# A nanobody against the flagellar rod protein FlgB

A phenylalanine near the N-terminus of Photobacterium FlgB, a flagellar basal body rod protein, is the landmark of this site. It lies on a helical surface of aromatic, aliphatic and methionine side chains with charged residues nearby. The binder is a 116-residue nanobody. Every structure and binding outcome here is a prediction, with no experimental measurement behind it.

Target sequence: MLDSTLGFFSSALAIREQQLSLVSANIANRDTPNYKARDLEFNDVLTKLLKSDENNKNTIMGDIKFRGEITPKLDGNTVNDALETSKFSEYTTDYQMALEMLTTTRDSRLAAIRGK

Starting nanobody: QVQLVESGGGLVQPRGSLRLSCAASGFTFEYAVFSWYRQAPGKEREMVSTILPPSGLTNYSDSVKGRFTISRDNAKNTVYLHMNSLKPEDTAVYYCNANYRGLQPWGQGTQVTVSS

Here is the predicted structure of the unmutated complex.
């Protein structure tokens, strides 16, 4: 069982990984008629994951939302290439920071165990 | 140049309160993960609290949960640690840490002493 700090960062990392997957799919479908660009709402999903048990994890991670405030293209597609590219870069940075924090927390726990 | 400067430490009585500040410069403040760590004499540095961008979702170690509050003020580029119900066991040097795009700067630390 992960402690609360390890669980916090591992959950954040999982959400960022899923967000990167969704943004990649959005970019791949920029020319697909009626395709609606998708994402996860990071704050909502993380809050729910931190309050839930592991049995609900897949349901919470599946709570995909369409992007709001996007004017659809003539073919009904809502992918904005510039926005999705910007989100990919943003989420990549967020993923790396979550991984670094998880690694730092793990290493601190290991040092405490060994240095006692 | 990237810099974190802690302040607000001092001598305080048990059950007292103290607010630590961490002034940040040289990077995009609102996109960084900020953490407070502490190191008591003869012990390993331990994470106390973390605040995530952009949401401000927070996490606390079990030893301080319910007593300490981390917050951020993006307008002042400052992170705070509000410490209440202080115990002698909270005596340590408190360090501010940031994580942003592979940068992990540390402050020089501020001493908190809780006397009996």
């Amino acid at each position: 069982m992960l402690d609360s700090t390890l669980g916090f960062f591992s959950s954040a990392l999982a959400i960022r990984e899923q967000q990167l997957s969704l943004v990649s799919a959005n970019i791949a479908n920029r020319d697909t008629p009626n395709y609606k660009a998708r994402d996860l709402e990071f704050n909502d999903v993380l809050t729910k994951l931190l309050k839930s048990d592991e049995n609900n994890k897949n349901t919470i991670m599946g709570d995909i939302k369409f992007r709001g405030e996007i004017t659809p293209k003539l073919d009904g597609n809502t992918v904005n290439d510039a926005l999705e590219t910007s989100k990919f870069s943003e989420y990549t940075t967020d993923y790396q920071m979550a991984l670094e924090m998880l690694t730092t927390t793990r290493d601190s726990r290991l040092a405490a165990i060994r240095g006692k | 140049q990237v810099q974190l400067v802690e302040s607000g430490g001092g001598l305080v009585q048990p059950r007292g309160s103290l607010r630590l500040s961490c002034a940040a410069s040289g990077f995009t403040f609102e996109y960084a993960v900020f953490s407070w760590y502490r190191q008591a004499p003869g012990k390993e540095r331990e994470m106390v609290s973390t605040i995530l961008p952009p949401s401000g979702l927070t996490n606390y170690s079990d030893s301080v949960k319910g007593r300490f509050t981390i917050s951020r003020d993006n307008a002042k580029n400052t992170v705070y640690l509000h410490m209440n119900s202080l115990k002698p066991e909270d005596t340590a040097v408190y360090y501010c840490n940031a994580n942003y795009r592979g940068l992990q700067p540390w402050g020089q630390g501020t001493q908190v002493t809780v006397s009996s």

Numbering is sequential along each chain, not by an antibody scheme. That phenylalanine, FlgB F8, initially lies against nanobody L52 and N59. Each mutant is built on the current lead, at first the starting nanobody, and all replacements are in the binder.

1. A32D/V33S/L52I/L57F alters CDR1 and CDR2. A32 has no steady partner, V33 rests on FlgB M97 and M101, L52 on F8 and F42, and L57 on N43 and L46. Relative to the current lead, the mutant is predicted to bind worse and is set aside. It has no reliable pose; serine may be too small and polar for the methionines, though any of the four could be responsible.

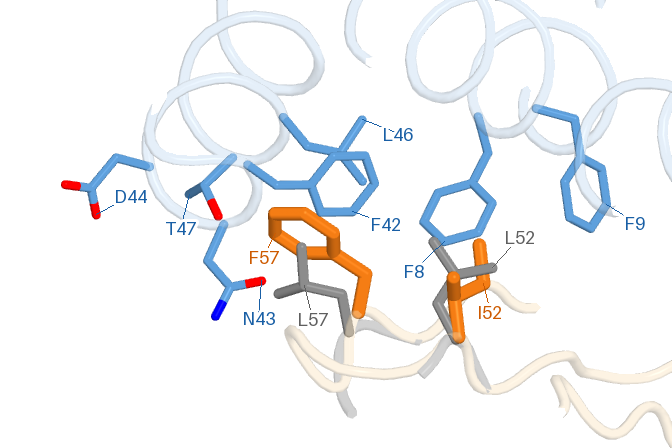
L52I and L57F overlaid on the earlier pose near FlgB F8, F42 and L46, with old side chains gray, new ones orange and target residues blue. Throughout, dashed lines are the polar contacts of just the one model drawn; the text follows the consensus of the predictions, so the two can differ.

2. S35V/G102H changes two marginal residues: S35 in CDR1 grazes FlgB M101, and G102 in CDR3 grazes E100. The mutant is dropped, as it is predicted to bind worse. Its placement is uncertain, and such faint contacts do not explain the loss.

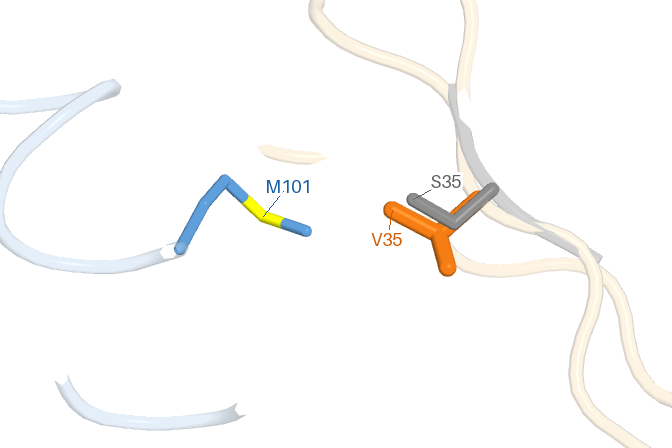
S35V overlaid on the earlier pose beside FlgB M101.

3. P54R/N99H replaces a CDR2 proline with no steady contact and a CDR3 asparagine that lies against FlgB M97, E100 and M101, hydrogen-bonding to E100. The pair makes predicted binding stronger and gives a new lead. R54 forms salt bridges with FlgB E90 and D94, despite the nearby positive charge of R16. H99 keeps the E100 bond and M101 contact, and binder S55 now meets F42. The salt bridges are an attractive explanation, but neither replacement is tested alone.

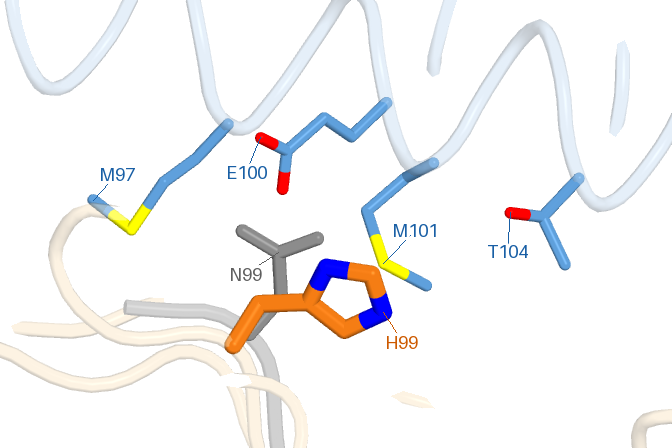
N99H with FlgB M97, E100 and M101.

4. R54N/N59V/Q104H changes the arginine paired with FlgB E90 and D94, the asparagine that hydrogen-bonds to T5 and touches F8, and a glutamine brushing E100. The result is a large predicted affinity loss, and the lead stands. No dependable pose emerges. Asparagine cannot form salt bridges, nor valine a side-chain hydrogen bond, so both may contribute.

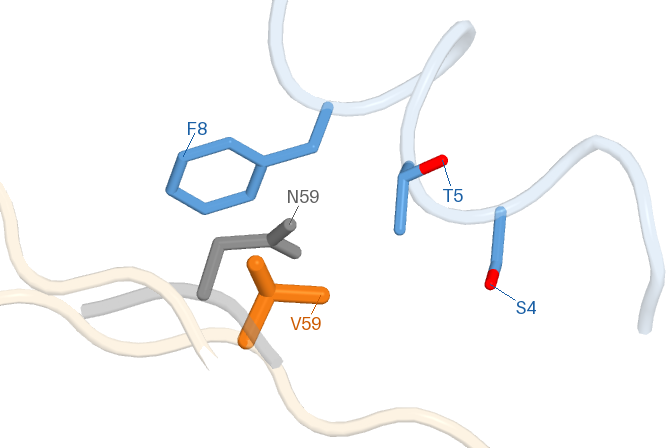
N59V with FlgB S4, T5 and F8.

5. V33S/R54I/S55A/N59D involves the contacts with FlgB's methionines, the E90/D94 pair, F42, and T5 and F8, respectively. Against the current lead, it is expected to bind worse and is discarded. The pose is unresolved, but losing both a positive charge and a hydrophobic side chain is plausibly costly.

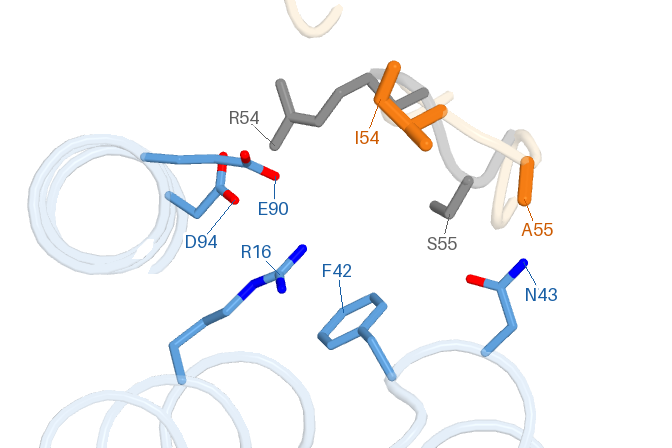
R54I and S55A overlaid on the earlier pose near FlgB F42, E90 and D94.

6. T50G/L52Y/H99Y alters T50, which sits on FlgB F9, L52 on F8 and F42, and H99 on E100 and M101. This mutant is dropped, with far worse predicted binding and no trustworthy pose. Glycine may leave a gap at F9, while the tyrosines may crowd their neighbors.

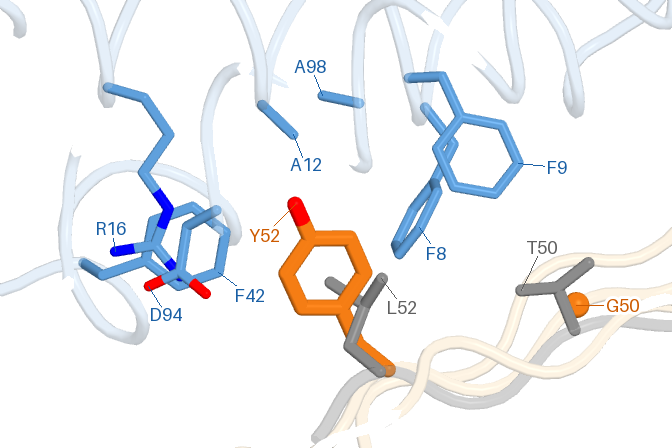
L52Y and T50G with FlgB F8, F9 and F42.

7. L52F/H99F puts phenylalanine in place of the leucine against FlgB F8 and F42 and the histidine bonded to E100. It makes predicted binding much weaker, so the lead stays. The model cannot place it confidently. A ring may fit poorly at 52, and phenylalanine at 99 offers the carboxylate no hydrogen bond.

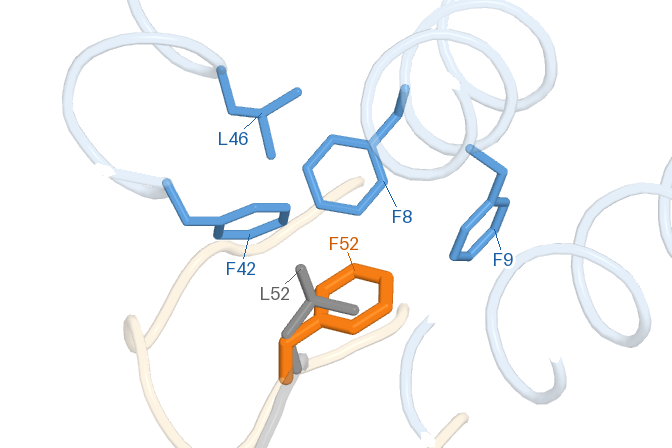
L52F overlaid on the earlier pose among FlgB F8, F9, F42 and L46.

8. R54S/T58S shortens the arginine bridging FlgB E90 and D94 and a threonine that only skims F8. Predicted affinity falls sharply, and neither is kept. There is no firm pose, but with the threonine change so mild, suspicion falls mainly on the missing arginine.

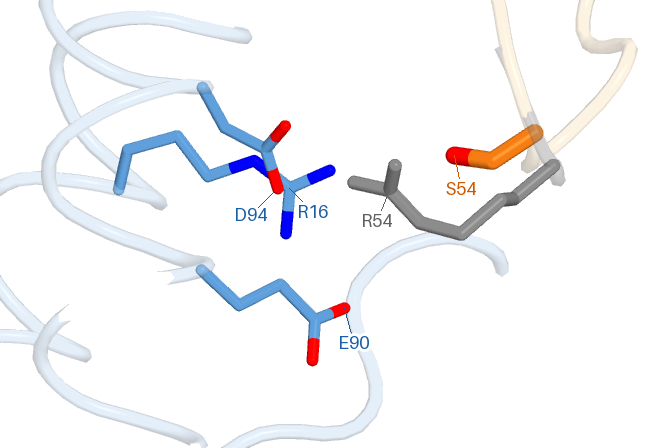
R54S with FlgB R16, E90 and D94.

9. Y31F/R54E/S55K/N59W changes a tyrosine grazing FlgB M97, along with the residues on E90 and D94, on F42, and on T5 and F8. Relative to the current lead, it is predicted to bind far worse and is rejected. Its position is undetermined. Glutamate at 54 might welcome FlgB R16, but the two carboxylates would likely repel it.

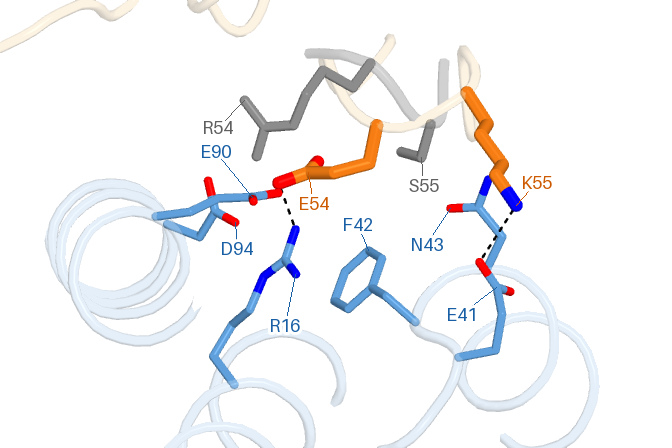
R54E and S55K near FlgB R16, F42, E90 and D94.

10. R54N/S55R/H99M moves the arginine from beside FlgB E90 and D94 to the position touching F42, and replaces the histidine bonded to E100. The mutant is dropped, being predicted to bind far worse, with no convincing pose. An arginine next door apparently cannot compensate, although losing the histidine clouds that reading.

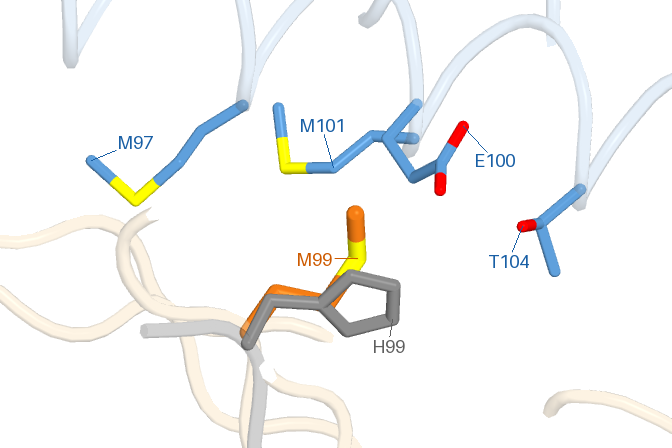
H99M with FlgB M97, E100 and M101.

11. Y31R/T50R/S55G/N59A alters the light touch on FlgB M97 and the contacts with F9, F42, T5 and F8. It makes predicted binding much weaker and is not retained. No pose is secure; a long, charged arginine against F9 is one likely liability.

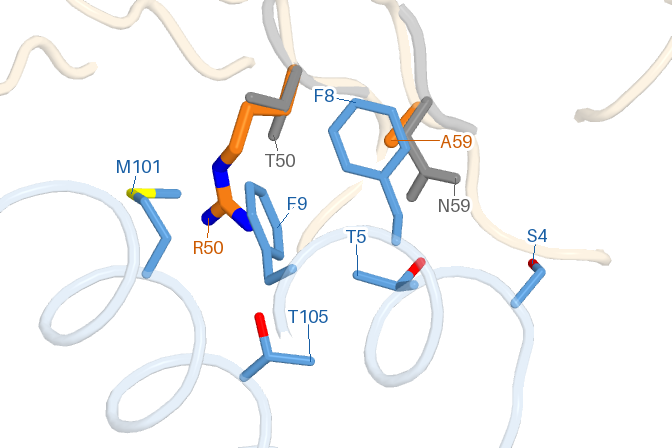
T50R and N59A overlaid on the earlier pose near FlgB T5, F8 and F9.

12. R54L/R101I exchanges two arginines, the first paired with FlgB E90 and D94, the second only glancing off T93. A large predicted affinity loss follows, leaving the lead unchanged. The placement is unreliable, and R54, with its salt bridges, seems the costlier one to give up.

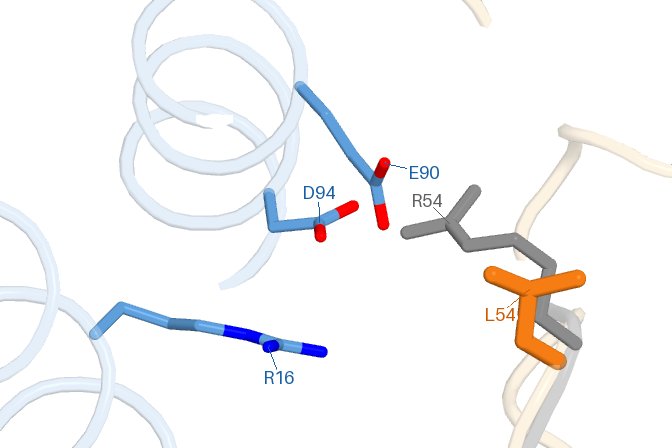
R54L overlaid on the earlier pose by FlgB R16, E90 and D94.

13. L52K/T58S replaces the leucine on FlgB F8 and F42 and the threonine at the edge of F8. Compared with the current lead, it is computed to bind worse and is put aside. No clear pose results. Burying lysine's charge among phenylalanines would be unfavorable.

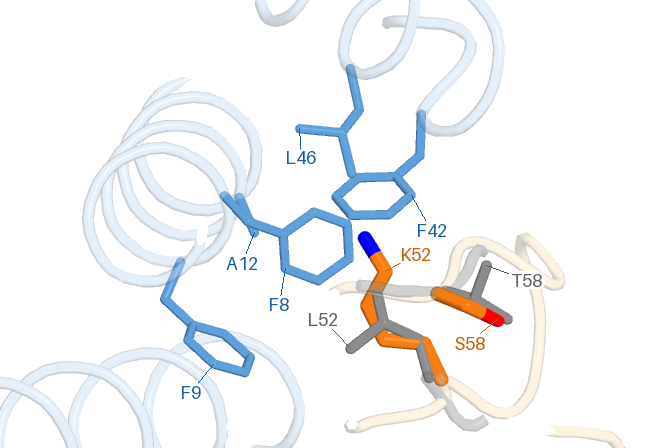
L52K and T58S overlaid on the earlier pose near FlgB F8 and F42.

14. V33I/L57F enlarges the valine on FlgB M97 and M101 and the leucine on F8, N43 and L46. This mutant is kept as the lead, since it is predicted to bind better. I33 holds both methionines, while F57 retains the old partners and reaches FlgB T47 and L50. Binder S55 gains a backbone hydrogen bond to N43, and N59 loses its bond to T5. Fuller hydrophobic packing may explain the gain, and L57F's presence here suggests it was not the main problem in mutant 1.

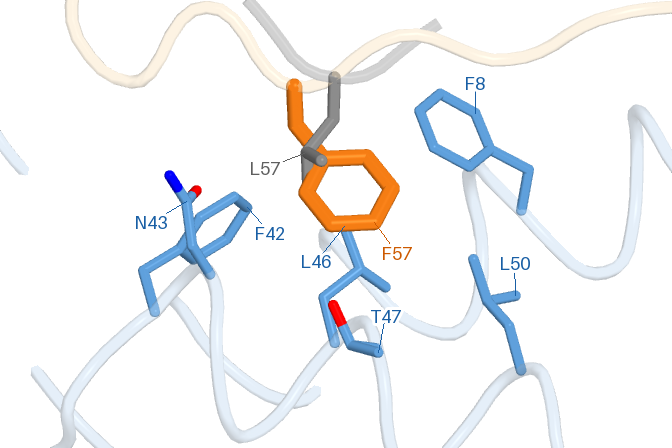
L57F with FlgB F8, N43, L46, T47 and L50.

15. S55G/Y100S/R101V/G102K changes the serine on FlgB F42 and N43 and three CDR3 residues: Y100 rests on M97, R101 brushes M97 and E100, and G102 makes a backbone hydrogen bond to E100. It makes predicted binding much weaker, and the lead holds. With no credible pose, lost tyrosine packing or a reshaped loop are only guesses.

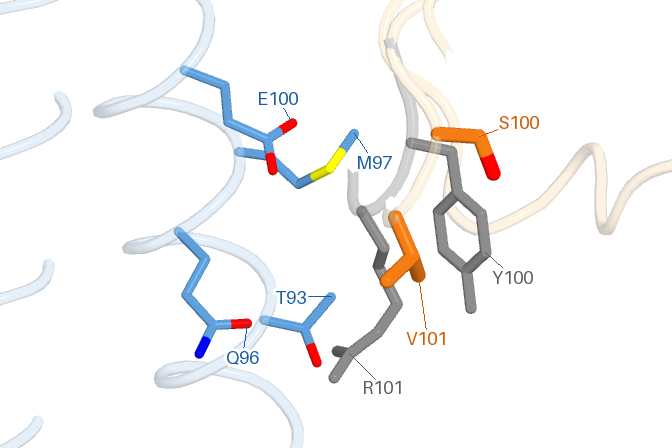
R101V and Y100S overlaid on the earlier pose near FlgB T93, M97 and E100.

16. E30S/Y31D/S55N/F57V replaces a glutamate with no steady partner, the tyrosine grazing FlgB M97, the serine on F42 and N43, and the phenylalanine spanning F8, N43, L46, T47 and L50. Predicted affinity rises, and all four carry forward. S30 and D31 remain peripheral, N55 only brushes N43, and V57 keeps F8, N43 and L46. The interface has thinned, so contacts do not explain the gain, but the ring at 57 appears dispensable.

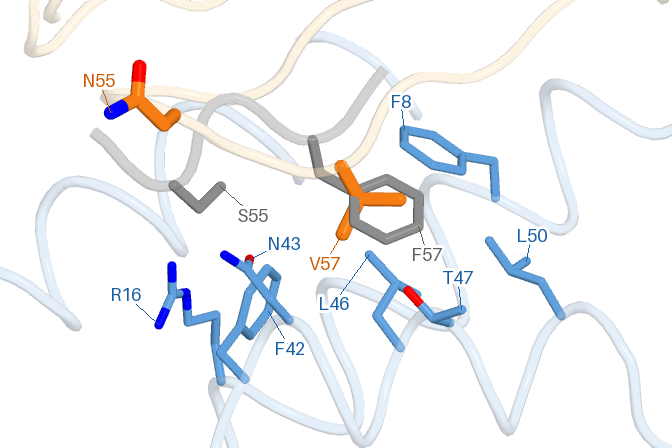
F57V and S55N with FlgB F8, F42, N43 and L46.

17. R54V/N55S changes the arginine on FlgB E90 and D94 and the asparagine skimming N43. Relative to the current lead, it is expected to bind far worse and is discarded. It lacks a settled pose. Serine at 55 served in earlier leads, which points to the lost arginine.

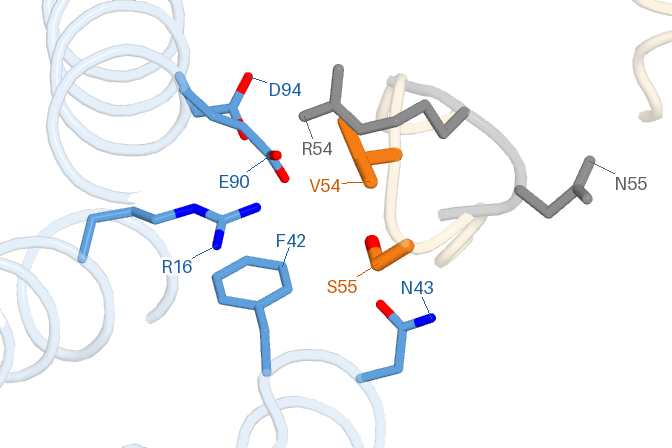
R54V and N55S overlaid on the earlier pose near FlgB N43, E90 and D94.

18. L52I/V57L/H99Q alters the residues on FlgB F8 and F42, on F8, N43 and L46, and on E100 and M101. The mutant is dropped for far worse predicted binding, and its pose is doubtful. Leucine at 57 was tolerated earlier, so isoleucine's different branching or the loss of the histidine ring is the likelier cause.

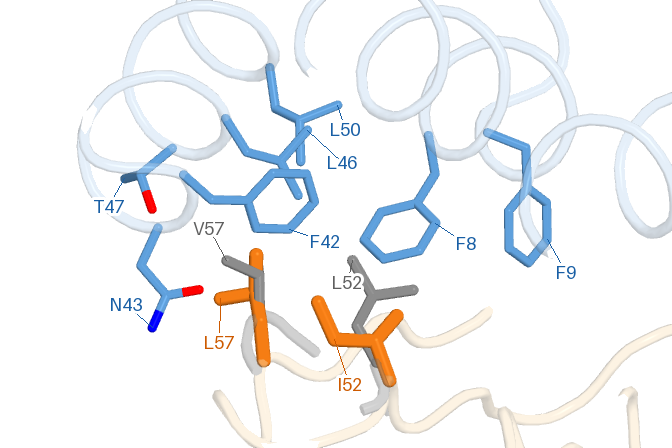
V57L and L52I with FlgB F8, F42, N43 and L46.

19. T50V/T58A/R101P replaces the threonine now on FlgB F8 and F9, the threonine grazing F8, and the arginine on T93. It makes predicted binding stronger and becomes the lead. V50 keeps both phenylalanines, A58 stays marginal, and P101 lies against T93 and M97. Binder H99 recovers its M97 contact and E100 hydrogen bond, and N55 makes a backbone hydrogen bond to N43. Swapping a hydroxyl for a methyl may suit the aromatic patch, and proline may steady CDR3, though their shares cannot be separated.

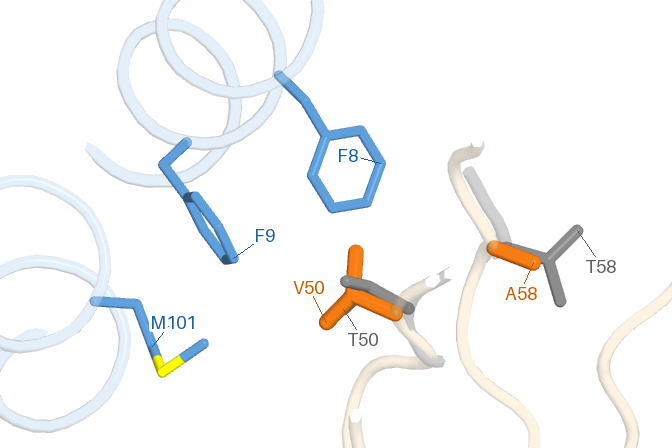
T50V and T58A with FlgB F8, F9 and M101.

Mutant 19 is the best design overall, with a confidently modelled interface and far better predicted binding than the start.

Final nanobody: QVQLVESGGGLVQPRGSLRLSCAASGFTFSDAIFSWYRQAPGKEREMVSVILPRNGVANYSDSVKGRFTISRDNAKNTVYLHMNSLKPEDTAVYYCNAHYPGLQPWGQGTQVTVSS

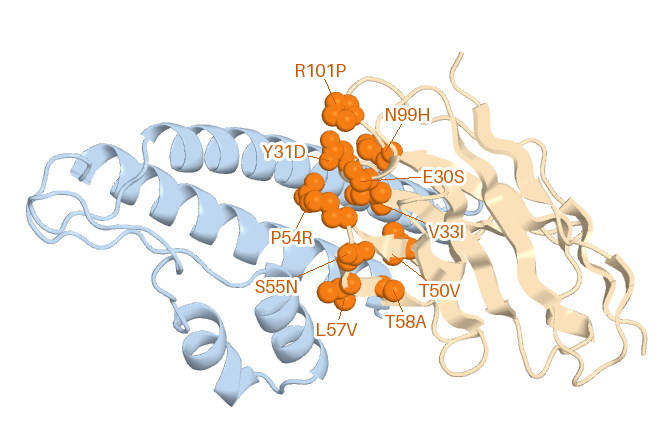
The final complex, with FlgB pale blue, the nanobody pale orange and side chains that differ from the start as orange spheres.

On this face of FlgB, the predictions favor compact hydrophobic side chains against the aromatic patch: binder V50 on F8 and F9, and L52 on F8 and F42. Position 57, against FlgB F8, N43 and L46, is more forgiving, with leucine, phenylalanine and valine all appearing in leads. FlgB M97 and M101 suit valine or isoleucine at 33, and T93 and M97 accommodate proline at 101.

The clearest polar preference is arginine at 54, reaching FlgB E90 and D94; every mutant that removes it loses predicted affinity. Histidine at 99 combines methionine packing with a hydrogen bond to FlgB E100, and asparagine at 59 is worth keeping beside F8. The predictions argue against neutral or acidic replacements for R54, charge or bulky rings at 52, glycine or arginine at 50, and serine at 33. Because every replacement came with others, these preferences are inferences from combinations.